The target was 2-C-methyl-D-erythritol 2,4-cyclodiphosphate synthase from Clostridia, an enzyme of isoprenoid precursor biosynthesis. The site occupied by the starting 80-residue minibinder comprised a helix rich in charged residues, the loop following it and the C-terminal tail. All structures and effects on binding were computational predictions, and none was measured.

Target sequence: METISAVGQDSHRFTEEEKPLYLGGVLFEGCRGLAANSDGDVVLHAITNAVSGLTGVNILGEAADALCRKGITDSAVYLREALNALEQKNMQLRHISLSLECKAPKISPKTEEMRLRIAELCGISPERIGITATSGEGLTEFGRGEGIAVICVVTASAGSEYNRNGKGNGGFI

Starting binder, the initial baseline: QFYFDFDDYDDPEDLLRAMIDYARELRDSGEASDREKRRFARRAMRRFADAEEEAREDGDEELRELIFKLFREFADIVFN

Predicted complex (target, then binder):
């Protein structure tokens, strides 16, 4: 069994427009949203970019633009496209590590909801999803409240054994 | 064939527990295809996520904690 890892990142400024804030597919009530043509879910974007790093298939460029032109702005759809490419390469996602930098909102109160939603979207155990956050002591514009930055590391396994029947983890997915 | 009626339950806890029981049946049976198992699991995980969101909107912290515990149990069956 071969394991490979990739990193992806994304960041967005907060917007003055009335727009909901979604992080990891979870609504953060009473918070400023992020400026983007999509729903602005910077967490799902970072995961999408990290998965693209495993596959070499860039989703958030031309493919996401095409979806946006069709009116599809849900970042879970972009993530699904990246995960489809991963499956086509016979790789299985094994672990997701997320590091957020922002002053607000506080992330820790919603990490369990985020882990549940990301587990649902990615088809992996919530135990394999790690979420950490920091303000970085206010040393960056993200820590000063201008926006949110996310770094994501994903680990996948590859090999013909997983391709044959999906039995490599003992479960039935 | 194998069939689970996601709409046959009024109480969210009853649905979640039924999905767990059915997941065990699918794991143990050996007759359902991998595609059928994956389809059920994806729909069930969506129902866990929806139930958590609704409990959160209702301010029902006790139910939310139960949903997280049941989801871990479900995930152990499906992924481990």

The first variant had histidine in place of Glu61, a residue of binder helix 3 with no persistent target contact. The substitution was predicted to be detrimental to binding. The variant could not be placed reliably on the target, and the contacts offered no explanation.

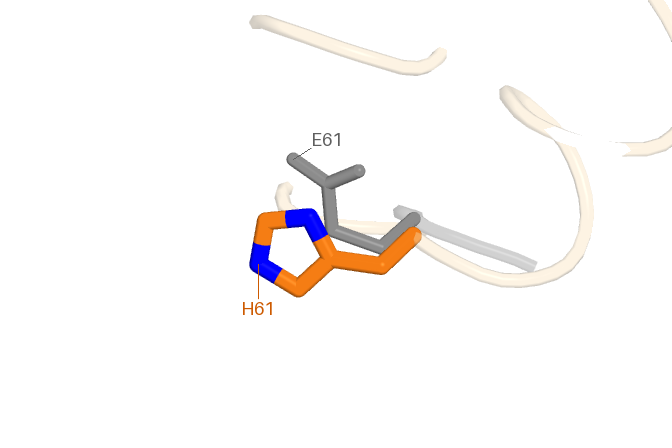
Histidine (orange) in place of binder Glu61 (gray), with no target residue, blue in other close-ups, near enough to be drawn. The close-ups each come from a single predicted structure, whose polar contacts are dashed; some don't hold up in repeat predictions, and the text doesn't count them.

Phenylalanine was tried in place of Asn80, the binder's terminal residue, which grazed target Asn169, Gly170 and Gly171. Following this substitution, the target was expected to be bound far worse than by the baseline. No dependable binding arrangement emerged, possibly because a bulky ring fitted poorly beside the target's tail.

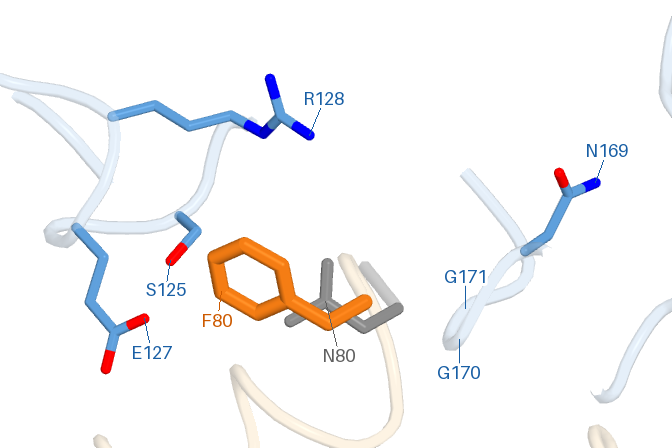
Phenylalanine in place of binder Asn80, with target Ser125, Glu127, Arg128 and Asn169 to Gly171.

Serine in place of Glu53 altered a position in binder helix 2 that had no stable partner on the target. Predicted affinity was lower than that of the baseline. The binder's placement became uncertain, for reasons the contacts did not reveal.

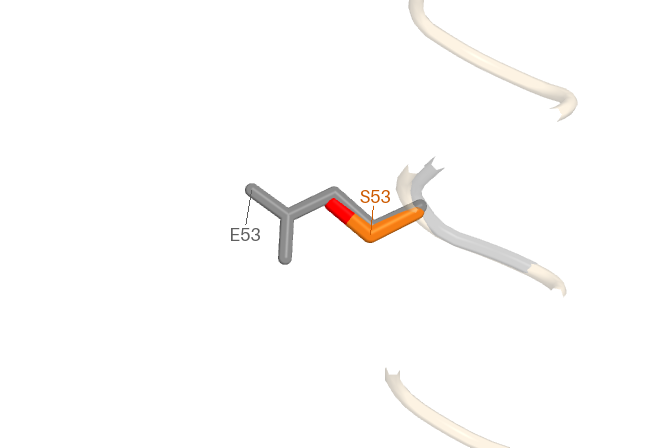
Serine in place of binder Glu53, overlaid on the baseline pose, with no target residue in drawing range.

Another variant combined aspartate in place of Ser29, in binder helix 1, with serine in place of Glu53. Neither original residue consistently touched the target. Modelled binding dropped. The new residues also lacked lasting contacts, leaving the loss unexplained.

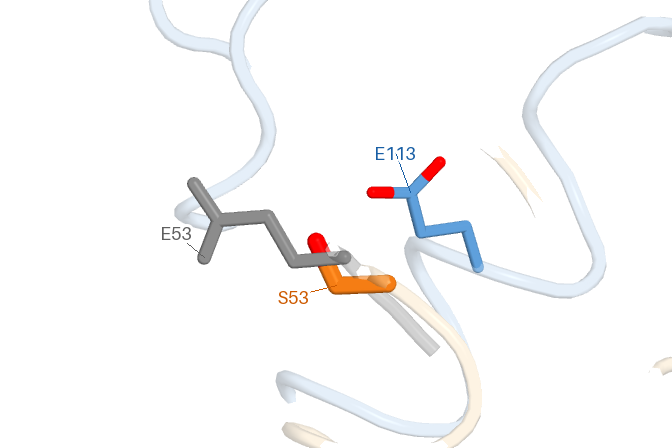
Serine in place of binder Glu53, with target Glu113.

Serine in place of Glu52 (helix 2) was paired with leucine in place of Phe68 (helix 3). Binder Glu52 had rested against target Leu116 and the like-charged Glu113, and binder Phe68 against target Glu112, Glu113 and Leu116. For predicted binding, the pair was highly beneficial, and it became the baseline. The binder shifted, with its Ser52 hydrogen-bonding to target Glu120 and its Leu68 lying against target Glu113, Leu116 and Arg117. Binder Leu26 and Ala41 gained contact with target Phe172, while binder Met45 moved from target Ala119 and Glu120 to Gly123. Relief of repulsion between carboxylates may have allowed a better fit, although neither substitution was tested alone.

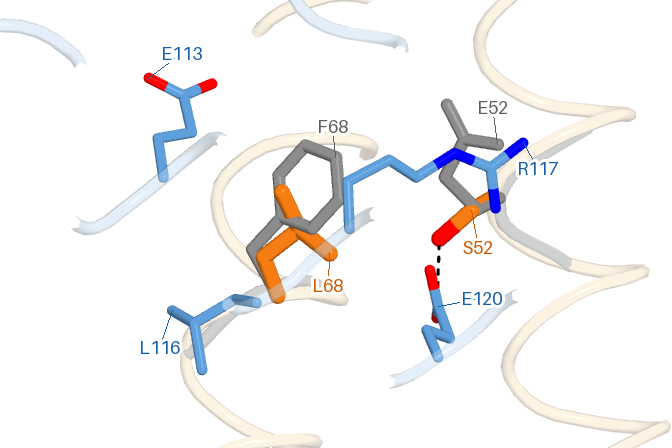
Serine and leucine in place of binder Glu52 and Phe68, superposed in the variant's pose, with target Glu113, Leu116, Arg117 and Glu120.

The next variant carried valine in place of Ala49 (helix 2), which touched target Glu120, and tyrosine in place of Arg64 (helix 3), which formed a salt bridge with target Glu113. The target was then predicted to be bound worse than by the baseline. Val49 contacted target Leu116, Arg117 and Glu120, and Tyr64 hydrogen-bonded to target Glu113, but the binder moved and its Ser52 lost the bond to Glu120. Crowding by the branched valine, loss of the salt bridge or both could have been responsible.

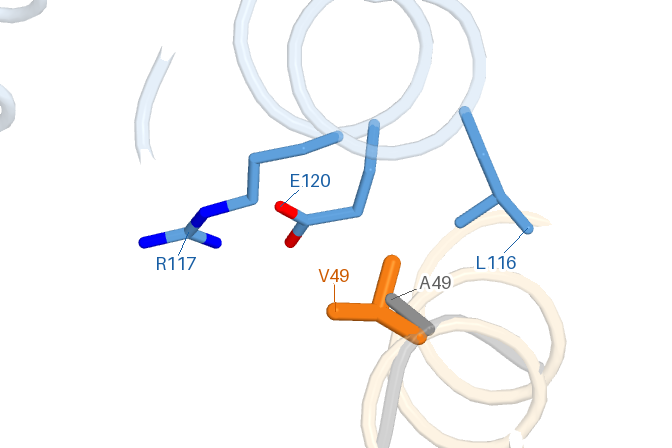
Valine in place of binder Ala49, superposed in the variant's pose, with target Leu116, Arg117 and Glu120.

Aspartate was introduced in place of Lys37, a helix 2 residue lying against target Phe172. Computed affinity was far lower than for the baseline. Asp37 found no regular partner, binder Arg27 lost Phe172, and binder Ala41 lost both Phe172 and Ile173 of the target. The long aliphatic portion of lysine probably helped enclose the aromatic ring, a role for which a short carboxylate side chain was poorly suited.

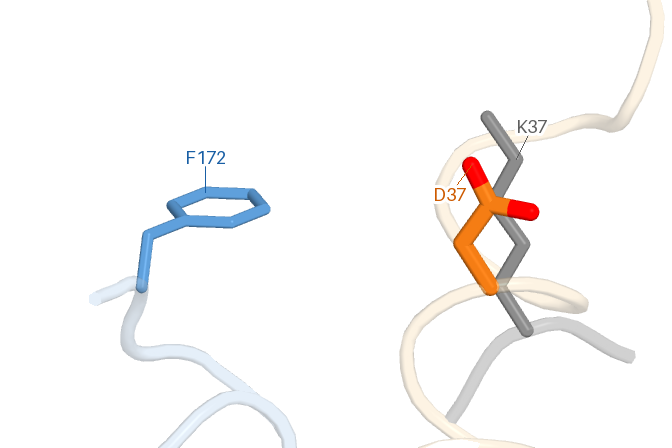
Aspartate in place of binder Lys37, with target Phe172.

In binder helix 1, aspartate in place of Ala23 accompanied lysine in place of Arg27. The alanine had only brushed target Phe172, whereas the arginine had packed against it. Binding fell sharply in the prediction. No reliable complex was obtained. A charge beside the ring or loss of the arginine's flat guanidinium group might have disturbed the site, but the effects could not be separated.

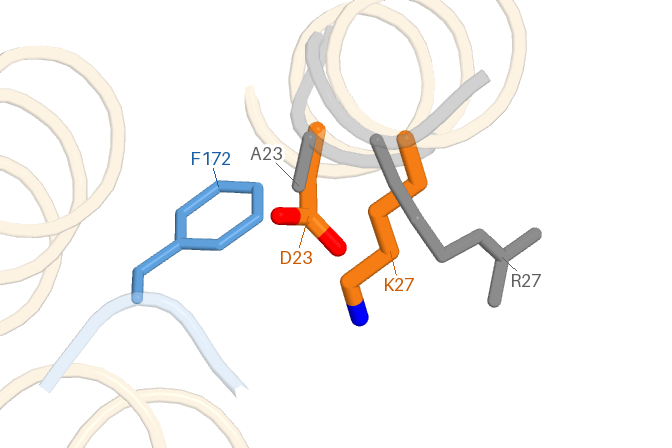
Aspartate and lysine in place of binder Ala23 and Arg27, overlaid on the baseline pose, with target Phe172.

Histidine was examined in place of Leu68, which contacted target Glu113, Leu116 and Arg117 from helix 3. As far as predicted binding went, the substitution was roughly neutral, and leucine was retained. His68 lay against target Glu112 in a shifted pose, in which binder Met45 returned to target Ala119 and Glu120 while binder Phe48 and Ala49 left Glu120. These gains and losses may have offset one another.

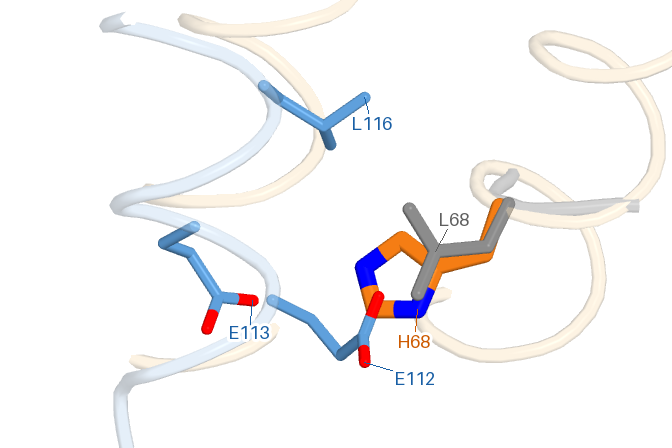
Histidine in place of binder Leu68, superposed in the variant's pose, with target Glu112, Glu113 and Leu116.

Isoleucine in place of Ala75 (helix 3) was combined with glutamine in place of Asn80. The alanine had sat against target Pro126, and the asparagine had lightly touched target Glu127 and Asn169 to Gly171. After these substitutions, the target was expected to be bound much more weakly than by the baseline. Ile75 still met Pro126, but Gln80 made no lasting contact. Binder Phe48 and Ala49 lost target Glu120, and binder Glu61 lost target Leu27. Added bulk at either position may have pushed the helices away from the target.

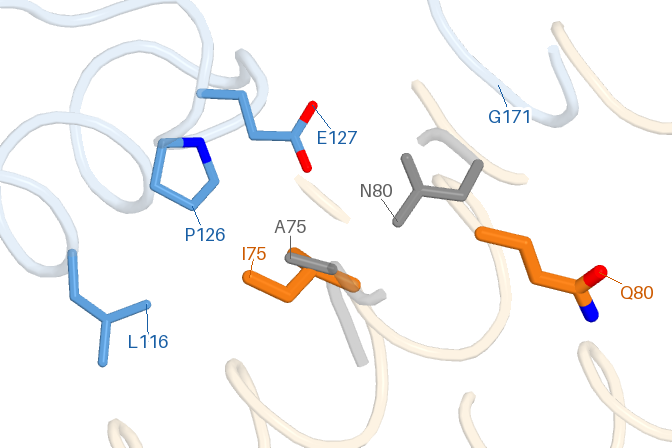
Isoleucine and glutamine in place of binder Ala75 and Asn80, with target Leu116, Pro126, Glu127 and Gly171.

Lysine in place of Glu65 reversed the charge of a helix 3 residue close to target Glu113. Predicted affinity was higher, and this variant became the baseline. Lys65 formed a salt bridge with target Glu29. Exchanging a repulsion for an attraction apparently outweighed the like charges now close together, namely binder Lys65 with target Lys110 and binder Glu61 with target Glu29.

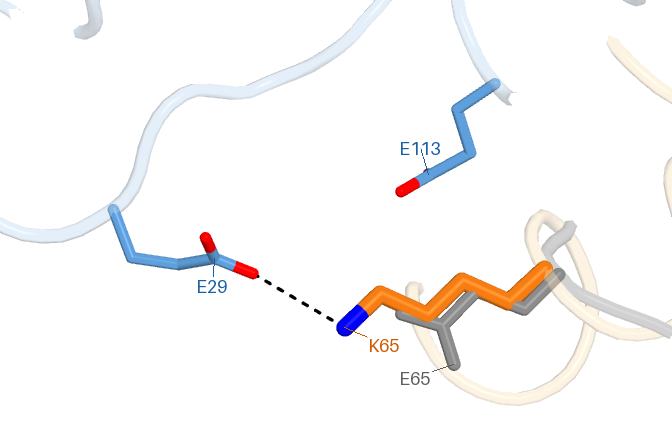
Lysine in place of binder Glu65, with target Glu29 and Glu113.

Lysine was tried in place of Arg46, a helix 2 residue near the like-charged target Arg80. Modelled binding held about steady, and the baseline was kept. Lys46 remained near Arg80, so the electrostatics were presumably little changed.

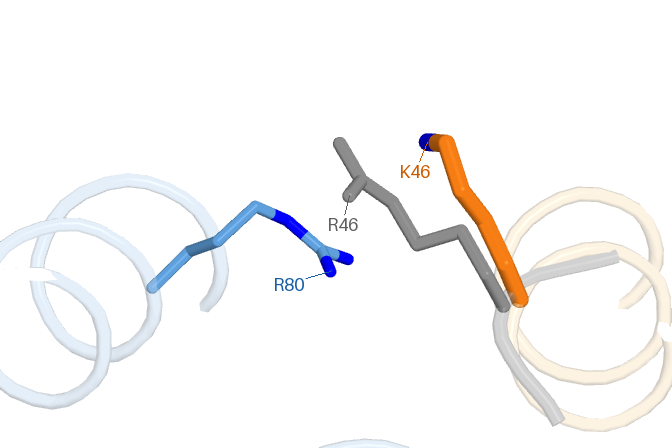
Lysine in place of binder Arg46, with target Arg80.

Tyrosine in place of Met45 changed the helix 2 side chain resting on target Gly123. The predicted effect on binding was detrimental. Tyr45 extended along the target loop from Gly123 to Pro126, and the binder shifted. Its Arg46 gained a salt bridge to target Glu87, but its Arg27, Ala41 and Phe48 lost target Phe172, Ile173 and Glu120, respectively. Accommodating the rigid ring seemed to cost more elsewhere than it gained locally.

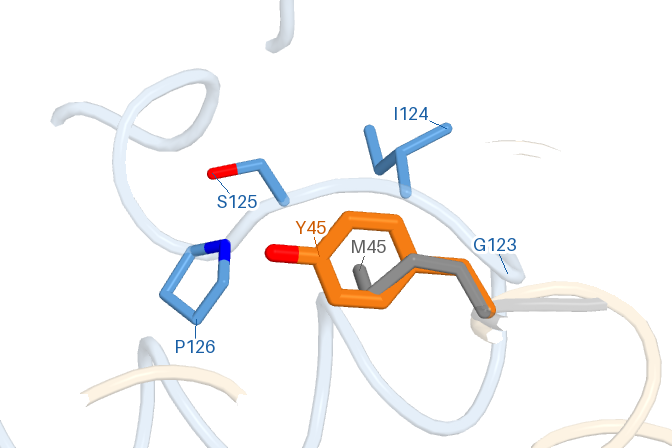
Tyrosine in place of binder Met45, superposed in the variant's pose, with target Gly123 to Pro126.

Serine in place of Glu53 was then examined on the current baseline, where this glutamate formed a salt bridge with target Arg117 and lay near target Asp74. The target was predicted to be bound better than by the baseline, and the substitution was carried forward. Ser53 hydrogen-bonded to Arg117, and binder Ala49 gained contact with target Leu121. The small neutral side chain probably preserved a polar link while removing repulsion from Asp74. The same substitution had been unfavorable in the starting pose, where position 53 engaged neither residue.

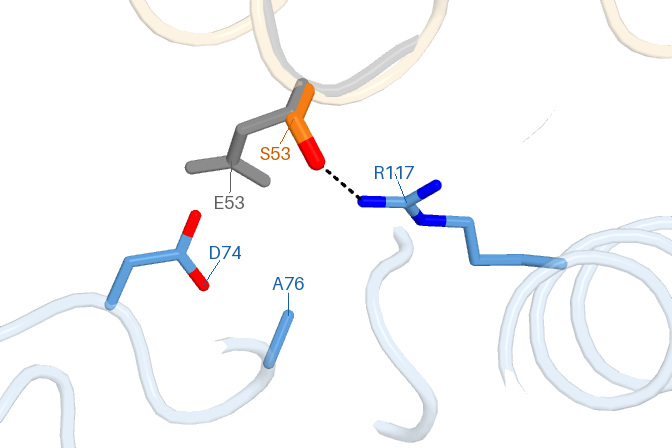
Serine in place of binder Glu53, with target Asp74, Ala76 and Arg117.

Aspartate in place of binder Ser29, which still lacked a consistent target contact, was tested alone. Computed affinity was similar to that of the baseline, which was retained. Asp29 likewise did not engage the target, which probably accounted for the lack of effect.

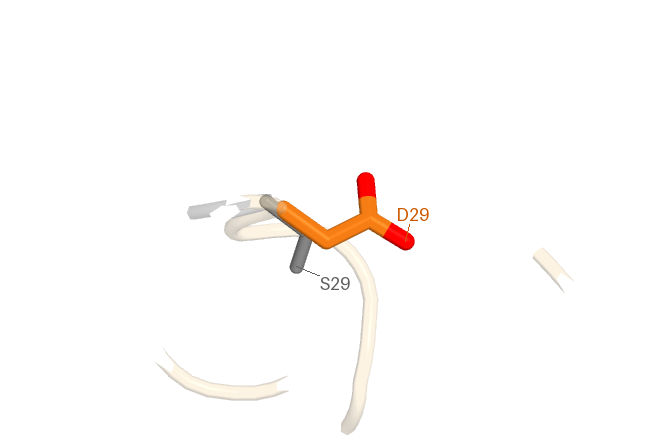
Aspartate in place of binder Ser29, with no target residue near enough to be drawn.

The best design carried Ser52, Ser53, Lys65 and Leu68. It had a confidently modelled interface and was predicted to bind far better than the starting binder.

Final sequence: QFYFDFDDYDDPEDLLRAMIDYARELRDSGEASDREKRRFARRAMRRFADASSEAREDGDEELRKLILKLFREFADIVFN

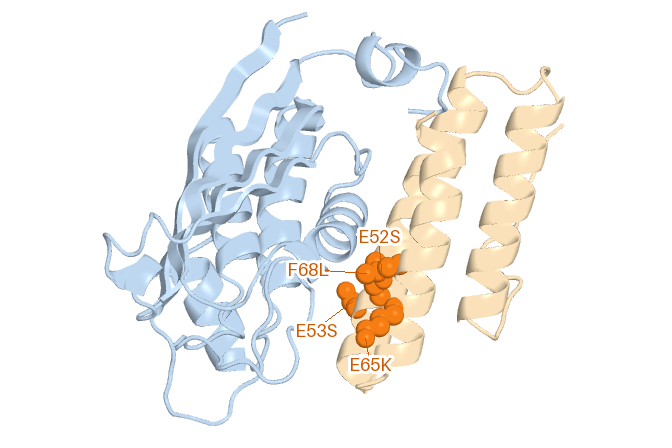
The final complex, with the target pale blue, the binder pale orange and side chains that differ from the start as orange spheres.

Overall, the predictions favored a binder that enclosed target Phe172 and Ile173 with nonpolar surfaces. These came from binder Leu26, Ala41, Val78 and Phe79 and the long side chains of Arg27 and Lys37, with Val78 adding backbone hydrogen bonds. Binder Phe48, Ala49, Leu68 and Phe71 covered the target helix from Leu116 to Leu121, although histidine was tolerated at position 68. Small, neutral hydrogen-bonding residues at binder positions 52 and 53 suited target Glu120 and Arg117, the latter only in the shifted pose. Around the rim, basic binder residues met target carboxylates: Arg42 with Glu161, Arg56 with Asp39 and Asp74, Arg64 with Glu113, Lys65 with Glu29, and Arg72 with Glu112 and Glu127. The predictions disfavored acidic residues beside target Phe172 and aromatic rings at binder positions 45 and 80. Branched side chains at positions 49 and 75 were also suspect, though tested only alongside other substitutions.